Side-Chain Substitutions in a Nanobody Against L-Rhamnose Mutarotase

The target was L-rhamnose mutarotase from Bacteroidota, possibly a single domain of it: MKRFCLTLDLKNDPELIKTYEHYHSRQAIWPEVIEGIKACGIYSMDIYRADTRLAMILEAQDDFELDAGFAKMSELPRQKEWAALMNRFQQKPPFAKPGEHWVPMQQIFELYGE

The starting nanobody, numbered sequentially rather than by an antibody scheme, was: QVQLVESGGGSVQPGGSLRLSCVVSGYTDLFFYMGWFRQVPGKGLEWVSGINTVFSTTYYADSVKGRFTISQDNAKNTVYLQMNSLKPEDTAMYYCAAGVRRTEDPEKYEYWGKGTQVTVSS

Modelled complex:
């Protein structure tokens, strides 16, 4: 099992932030989003927010690679529509490189690591 | 492609009523706010009313509060403006517009209808 941590920002608008969180609620999340995540070998995905900063922690199968996995997901049903919707709320962090959206974070500490 | 089409305009006497409709087609779940603007020839656009389509929260300009009611029917992708107790000063071209946030600034809206004329006169 692989673990990844990624970060992204939200536009600094309270009404947009509230709407973004609405679309991630149980009653508003699209079934195709859940199905797409599972179909790409992702076992868990949690998203946290502090102010305008998001952190995503995902756990996936051993052969999962971020770029290839997300590219595969983007071809599944309704994923382009979901991405267009999410783009209304999201913005790149100031440290994002050209072409990056969700930015992978480097692990700097592991309690039980070597 | 997103398109907005207004209808329901016409001529009425002072004190009369009209109901405007704005039918939205295309990718409607990209927009969370619908607004009505009006324009008298030679003047700028004036914000009239708006609705947050996710939470159904409604907003009105002071000049129309108590007389106009904005509502939506999501099954028909339609926003309505019920206009009661119409006055000659309500005479204008009425436009619906779509965007992502509440604003009175017409430049912040991404899509516009072509308008429907409302005329209030004796």
């Amino acid at each position: 099992m692989k673990r990844f941590c990624l970060t992204l920002d939200l536009k600094n608008d309270p009404e947009l932030i509230k709407t973004y969180e609405h679309y991630h609620s149980r009653q508003a999340i699209w079934p195709e989003v859940i199905e797409g995540i599972k179909a790409c070998g992702i076992y868990s995905m949690d998203i946290y927010r502090a102010d305008t900063r998001l952190a995503m922690i995902l756990e996936a199968q051993d052969d999962f690679e971020l770029d290839a996995g997300f590219a595969k997901m983007s071809e599944l049903p309704r994923q382009k529509e979901w991405a267009a919707l999410m783009n209304r709320f999201q913005q790149k962090p100031p440290f994002a490189k050209p072409g990056e959206h969700w930015v992978p974070m480097q692990q700097i500490f592991e309690l039980y690591g070597e | 492609q997103v398109q907005l089409v207004e209808s329901g305009g016409g001529s009425v006497q002072p004190g009369g009523s009209l109901r405007l409709s704005c039918v939205v087609s295309g990718y409607t779940d990209l927009f969370f706010y619908m607004g009505w603007f009006r324009q008298v020839p030679g003047k700028g656009l004036e914000w009239v009313s708006g609705i947050n389509t996710v939470f159904s929260t409604t907003y009105y300009a002071d000049s129309v509060k108590g007389r106009f009611t904005i509502s939506q029917d999501n099954a028909k992708n339609t926003v309505y403006l019920q206009m009661n107790s119409l006055k000659p000063e309500d005479t204008a071209m009425y436009y619906c517009a779509a965007g992502v946030r509440r604003t009175e600034d017409p430049e912040k809206y991404e899509y516009w209808g072509k308008g429907t004329q409302v005329t209030v006169s004796s």

All structures and binding effects described here were predicted by computation, not measured in a laboratory.

Trial 1. Swapping in F55->L, in CDR2, gave a binder predicted to be stronger than the starting design. Leucine lay against target K18, T19 and H22, just as phenylalanine had. Elsewhere, binder D29 reached target W30, binder N52 formed a hydrogen bond to target E15, and binder F32 exchanged target Y23 and R88 for L16. The smaller side chain may have let the loops settle better against the target. This variant became the baseline.

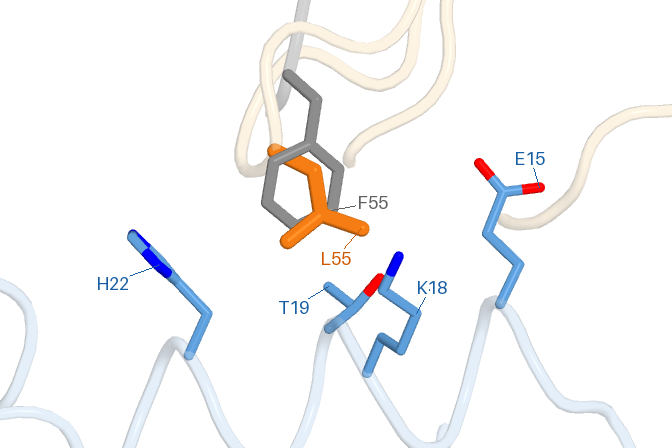
F55->L beside target E15, K18, T19 and H22, with the old side chain in gray, the new one in orange and target residues in blue. In every panel, a dashed line is a polar contact in that particular model; only those that persist from model to model count as bonds in the text.

Trial 2. The complex bearing F32->P in CDR1 and L55->F was likely far looser than the baseline complex. Binder F32 had rested on target L16, T19 and F89, and binder L55 on target K18, T19 and H22, but the variant could not be placed reliably. Since F55 merely restored the starting residue, proline was the probable cause. It lacks the reach of an aromatic ring and constrains the backbone. The baseline was retained.

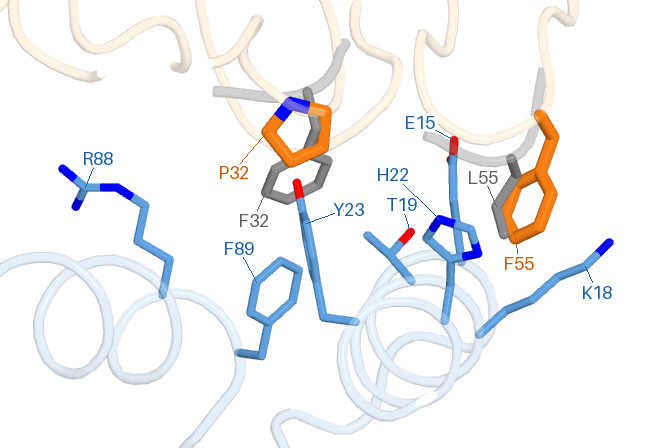
F32->P and L55->F, with target E15, K18, T19, H22, Y23, R88 and F89.

Trial 3. There was reason to expect that R102->N, in CDR3, made binding neither stronger nor weaker. Both side chains only grazed target E15, while binder L30 lost contact with target L85. The positive charge of arginine apparently contributed little here, despite the nearby acid. The substitution was not kept.

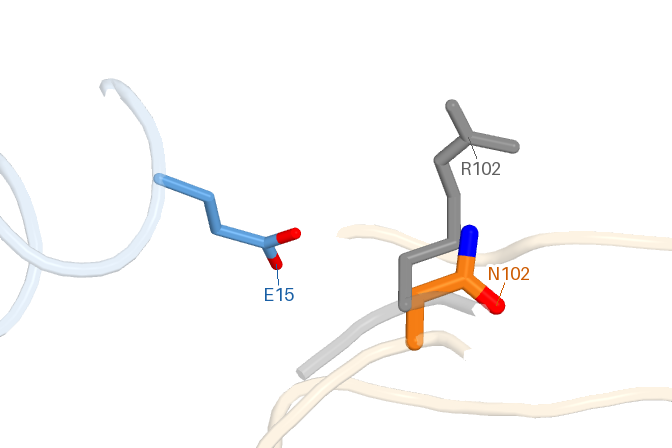
R102->N beside target E15.

Trial 4. The Y27->M variant, altered in CDR1, showed essentially unchanged predicted binding. Tyrosine had only brushed target E81, and methionine made no consistent contact. Binder L30 lost target L85 and binder Y59 lost target E15, without evident cost. Position 27 seemed peripheral, and tyrosine stayed.

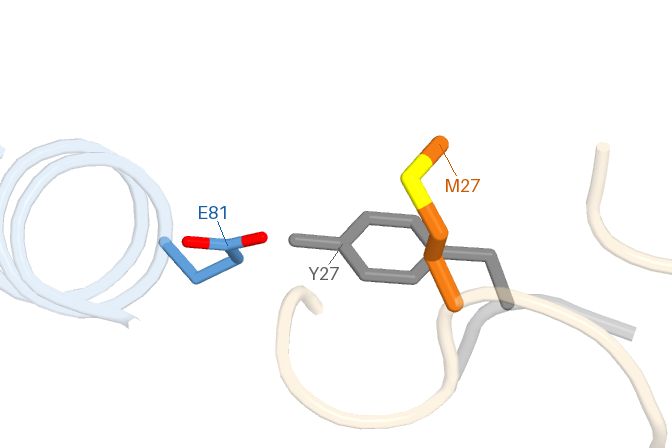
Y27->M beside target E81.

Trial 5. With F32->D swapped in, the binder was predicted to be much weaker. The ring's contacts with target L16, T19 and F89 gave way to a complex with no dependable orientation. Aspartate is short and charged, so it would probably leave this largely nonpolar patch unfilled while shedding water with no compensating partner. The baseline stood.

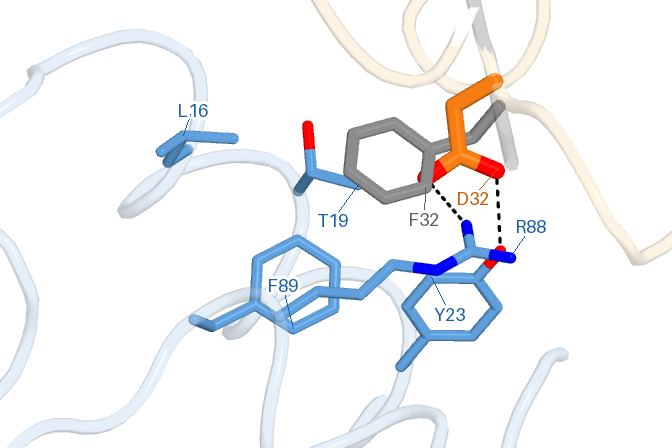
F32->D, with target L16, T19, Y23, R88 and F89.

Trial 6. The complex carrying D29->N in CDR1 and L55->V was likely much less stable than that of the baseline. Binder D29 had contacted target W30 and formed a salt bridge with target R78, while binder L55 had covered target K18, T19 and H22. No reliable binding mode emerged for the variant. Asparagine removed the charge needed for the bridge, and valine shortened a hydrophobic contact, but their effects could not be separated. Neither was kept.

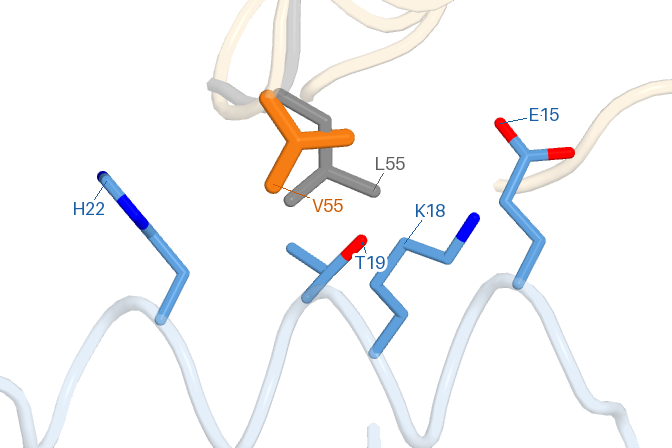
L55->V, with target E15, K18, T19 and H22.

Trial 7. The CDR1 substitution Y33->L was expected to leave binding about where it was. Either residue made only glancing contact with target E15. That glutamate gained a salt bridge with binder R102 and lost its contact with binder Y59, changes that may have offset each other. The baseline was unchanged.

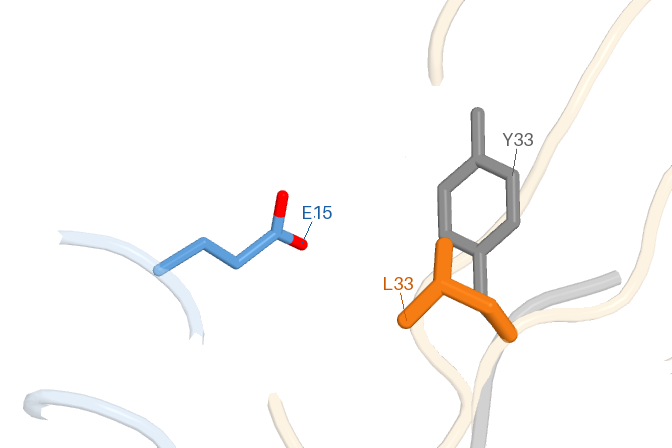
Y33->L beside target E15.

Trial 8. The L55->I variant showed reduced binding in the prediction. Isoleucine kept target K18 and H22 but lost T19. The two isomers are similarly hydrophobic, which pointed to shape: isoleucine branches next to the backbone, whereas leucine branches one carbon farther out and apparently fitted this stretch of helix better. Leucine was retained.

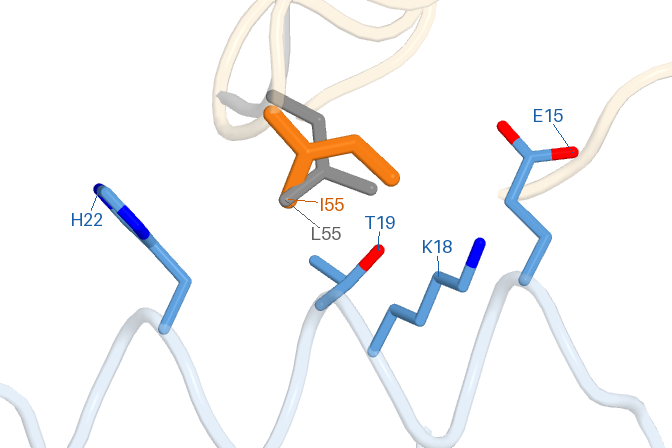
L55->I, with target E15, K18, T19 and H22.

Trial 9. Introducing F32->Q and R102->Y left the binder far weaker by prediction. In the baseline, binder F32 had engaged target L16, T19 and F89, whereas binder R102 had scarcely reached target E15. The variant had no trustworthy position on the target. Earlier trials cast suspicion on position 32, although this pair alone could not establish the cause. Both substitutions were discarded.

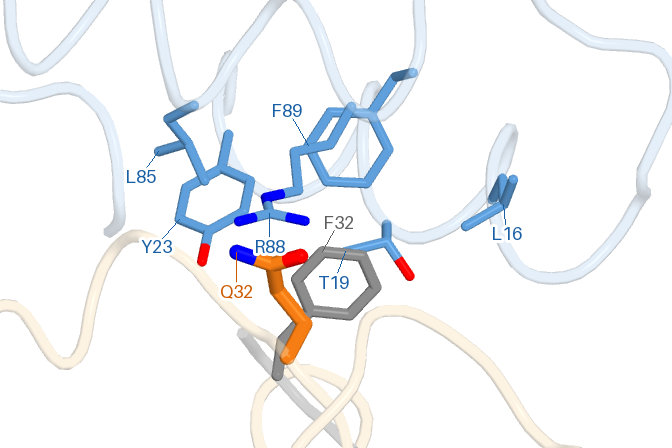
F32->Q, with target L16, T19, Y23, L85, R88 and F89.

Trial 10. The complex with F32->Q alone was likely far looser than the baseline complex. Again, no dependable arrangement replaced the ring's contacts with target L16, T19 and F89, so glutamine was sufficient for a loss like that in trial 9. Because glutamine is neutral and longer than aspartate, the patch appeared to require nonpolar bulk and not simply the absence of charge. Phenylalanine stayed.

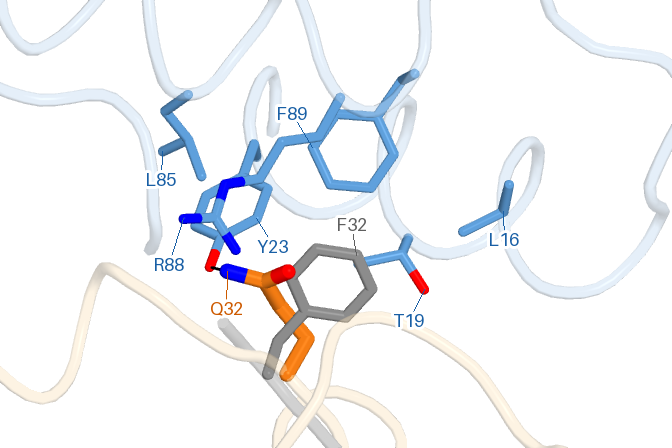
F32->Q as a single substitution, with target L16, T19, Y23, L85, R88 and F89.

Trial 11. There was reason to expect that R101->Y, in CDR3, strengthened binding. Arginine had formed a salt bridge with target D13, whereas tyrosine rested against target L16. Binder R102 also came into closer contact with target E15, and binder L30 lost target L85. A salt bridge at a protein surface competes with water and often yields little, so covering the leucine with a ring may have been worth more. This variant became the baseline.

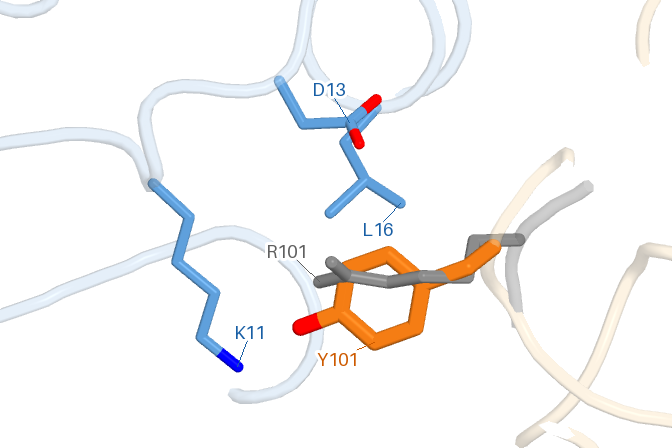
R101->Y, with target K11, D13 and L16.

Trial 12. The V54->I variant, altered in CDR2, showed about the same modelled binding as the baseline. Both residues lay against target T19, H22 and Y23. The site evidently accommodated an extra carbon, but that carbon found no new partner. Valine was retained.

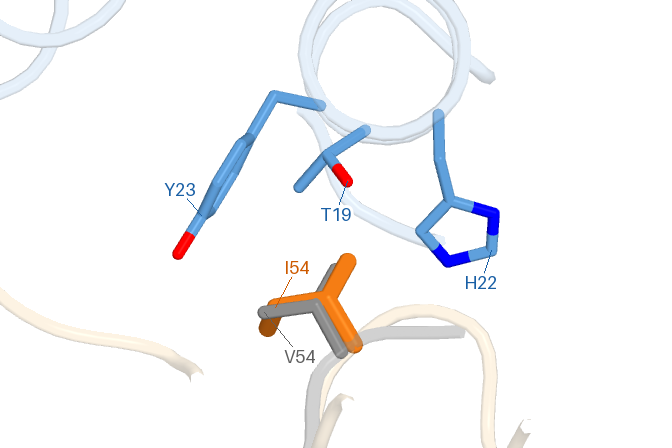
V54->I, with target T19, H22 and Y23.

Trial 13. Swapping in D29->F and R102->N produced a binder predicted to be stronger. In this baseline, binder D29 only skimmed target W30, R78 and L85, whereas phenylalanine sat firmly against target W30 and E81. Binder N102 preserved arginine's contact with target E15 and added a hydrogen bond. R102->N had made little difference in trial 3, suggesting a benefit from the new ring beside the tryptophan. That trial used an earlier baseline, however, so either substitution could have contributed. Both entered the new baseline.

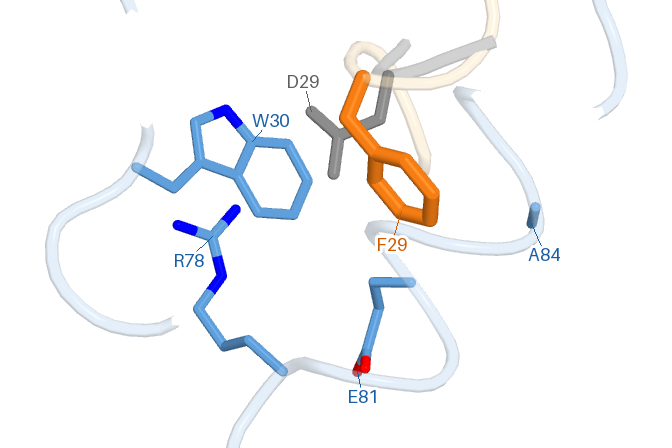
D29->F, with target W30, R78, E81 and A84.

Trial 14. The complex bearing F32->I and the CDR2 substitution Y59->F was likely looser than the baseline complex. Isoleucine kept target L16, T19 and F89 but missed L85, which phenylalanine had reached. Binder F59 still touched target E15 but, lacking the hydroxyl, lost the hydrogen bond. New contacts from binder F29 to target L85 and binder Y101 to target D13 did not compensate. Either substitution could have been responsible, and neither was kept. Unlike the other replacements at position 32, isoleucine allowed a defined complex, consistent with a need for nonpolar bulk.

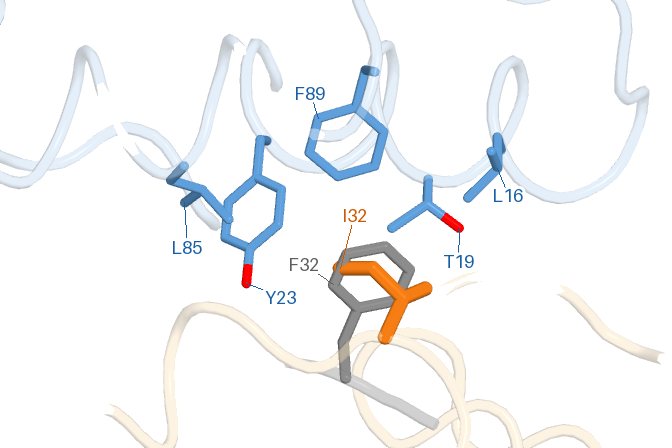
F32->I, with target L16, T19, Y23, L85 and F89.

Trial 15. The substitution F29->H was expected to weaken binding. Histidine remained against target W30 but lost target E81. Its smaller, more polar ring probably covered this surface less effectively, supporting a role for phenylalanine in trial 13. The baseline stood.

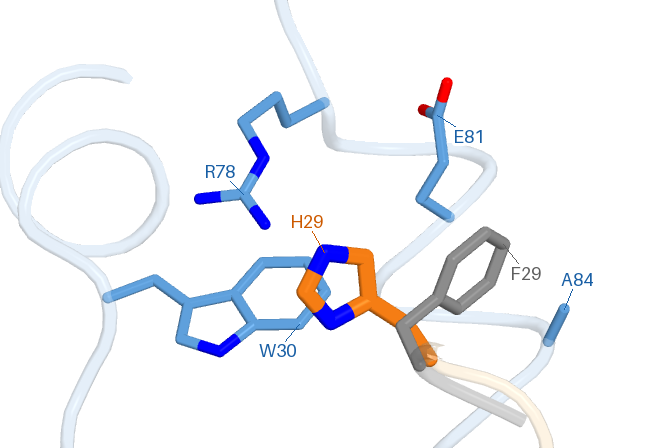
F29->H, with target W30, R78, E81 and A84.

Trial 16. The V54->L variant showed greatly reduced predicted binding. Leucine contacted target T19, H22 and Y23, as valine had, and the only contact lost was between binder F32 and target L85. This did little to explain so large a decline. Since isoleucine had been tolerated, position 54 may favor branching next to the backbone, the reverse of position 55. Valine was retained.

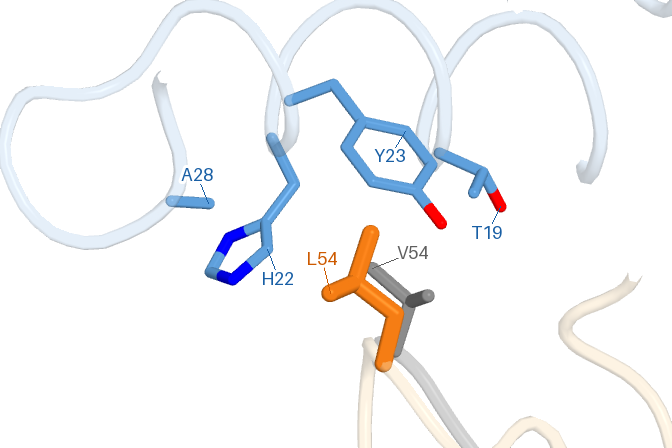
V54->L, with target T19, H22, Y23 and A28.

The best design overall came from trial 13 and carried D29->F, F55->L, R101->Y and R102->N. It had a confidently modelled interface and was predicted to bind far better than the starting nanobody. Its sequence was: QVQLVESGGGSVQPGGSLRLSCVVSGYTFLFFYMGWFRQVPGKGLEWVSGINTVLSTTYYADSVKGRFTISQDNAKNTVYLQMNSLKPEDTAMYYCAAGVYNTEDPEKYEYWGKGTQVTVSS

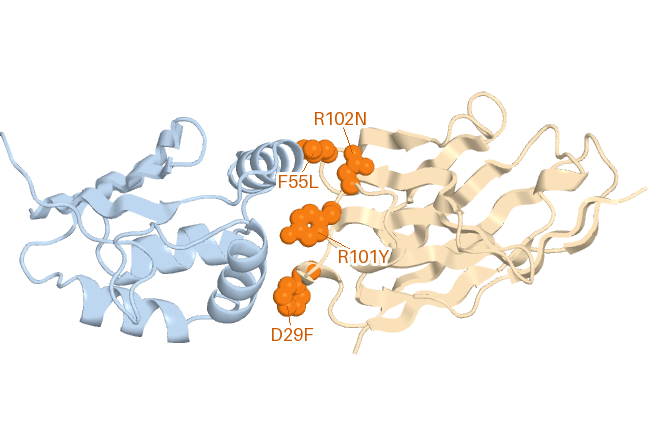
The whole final complex, with the target in pale blue, the binder in pale orange and side chains that differ from the start as orange spheres.

The predictions favored a hydrophobic center, with binder F32 against target L16, T19, L85 and F89. Beside it, they favored valine or isoleucine at binder position 54 against target T19, H22 and Y23, and leucine at 55 against target K18, T19 and H22. Aromatic rings suited the flanks, with binder F29 on target W30 and E81 and binder Y101 on target L16.

Polar contacts completed the favored model, although their individual value was not established. Binder N52, Y59 and N102 formed hydrogen bonds to target E15, and N52 also bonded to target T19. Target R88 was held by a salt bridge from binder E110, a backbone hydrogen bond with binder L30 and contact with binder V100.

On the binder, the predictions argued most strongly against proline or polar residues at 32 and leucine at 54, and also against isoleucine or phenylalanine at 55, histidine at 29 and arginine at 101. The substitutions tried at 27 and 33 offered no gain. Overall, they favored closely fitted nonpolar side chains on the target's helices, with shape mattering even between isomers.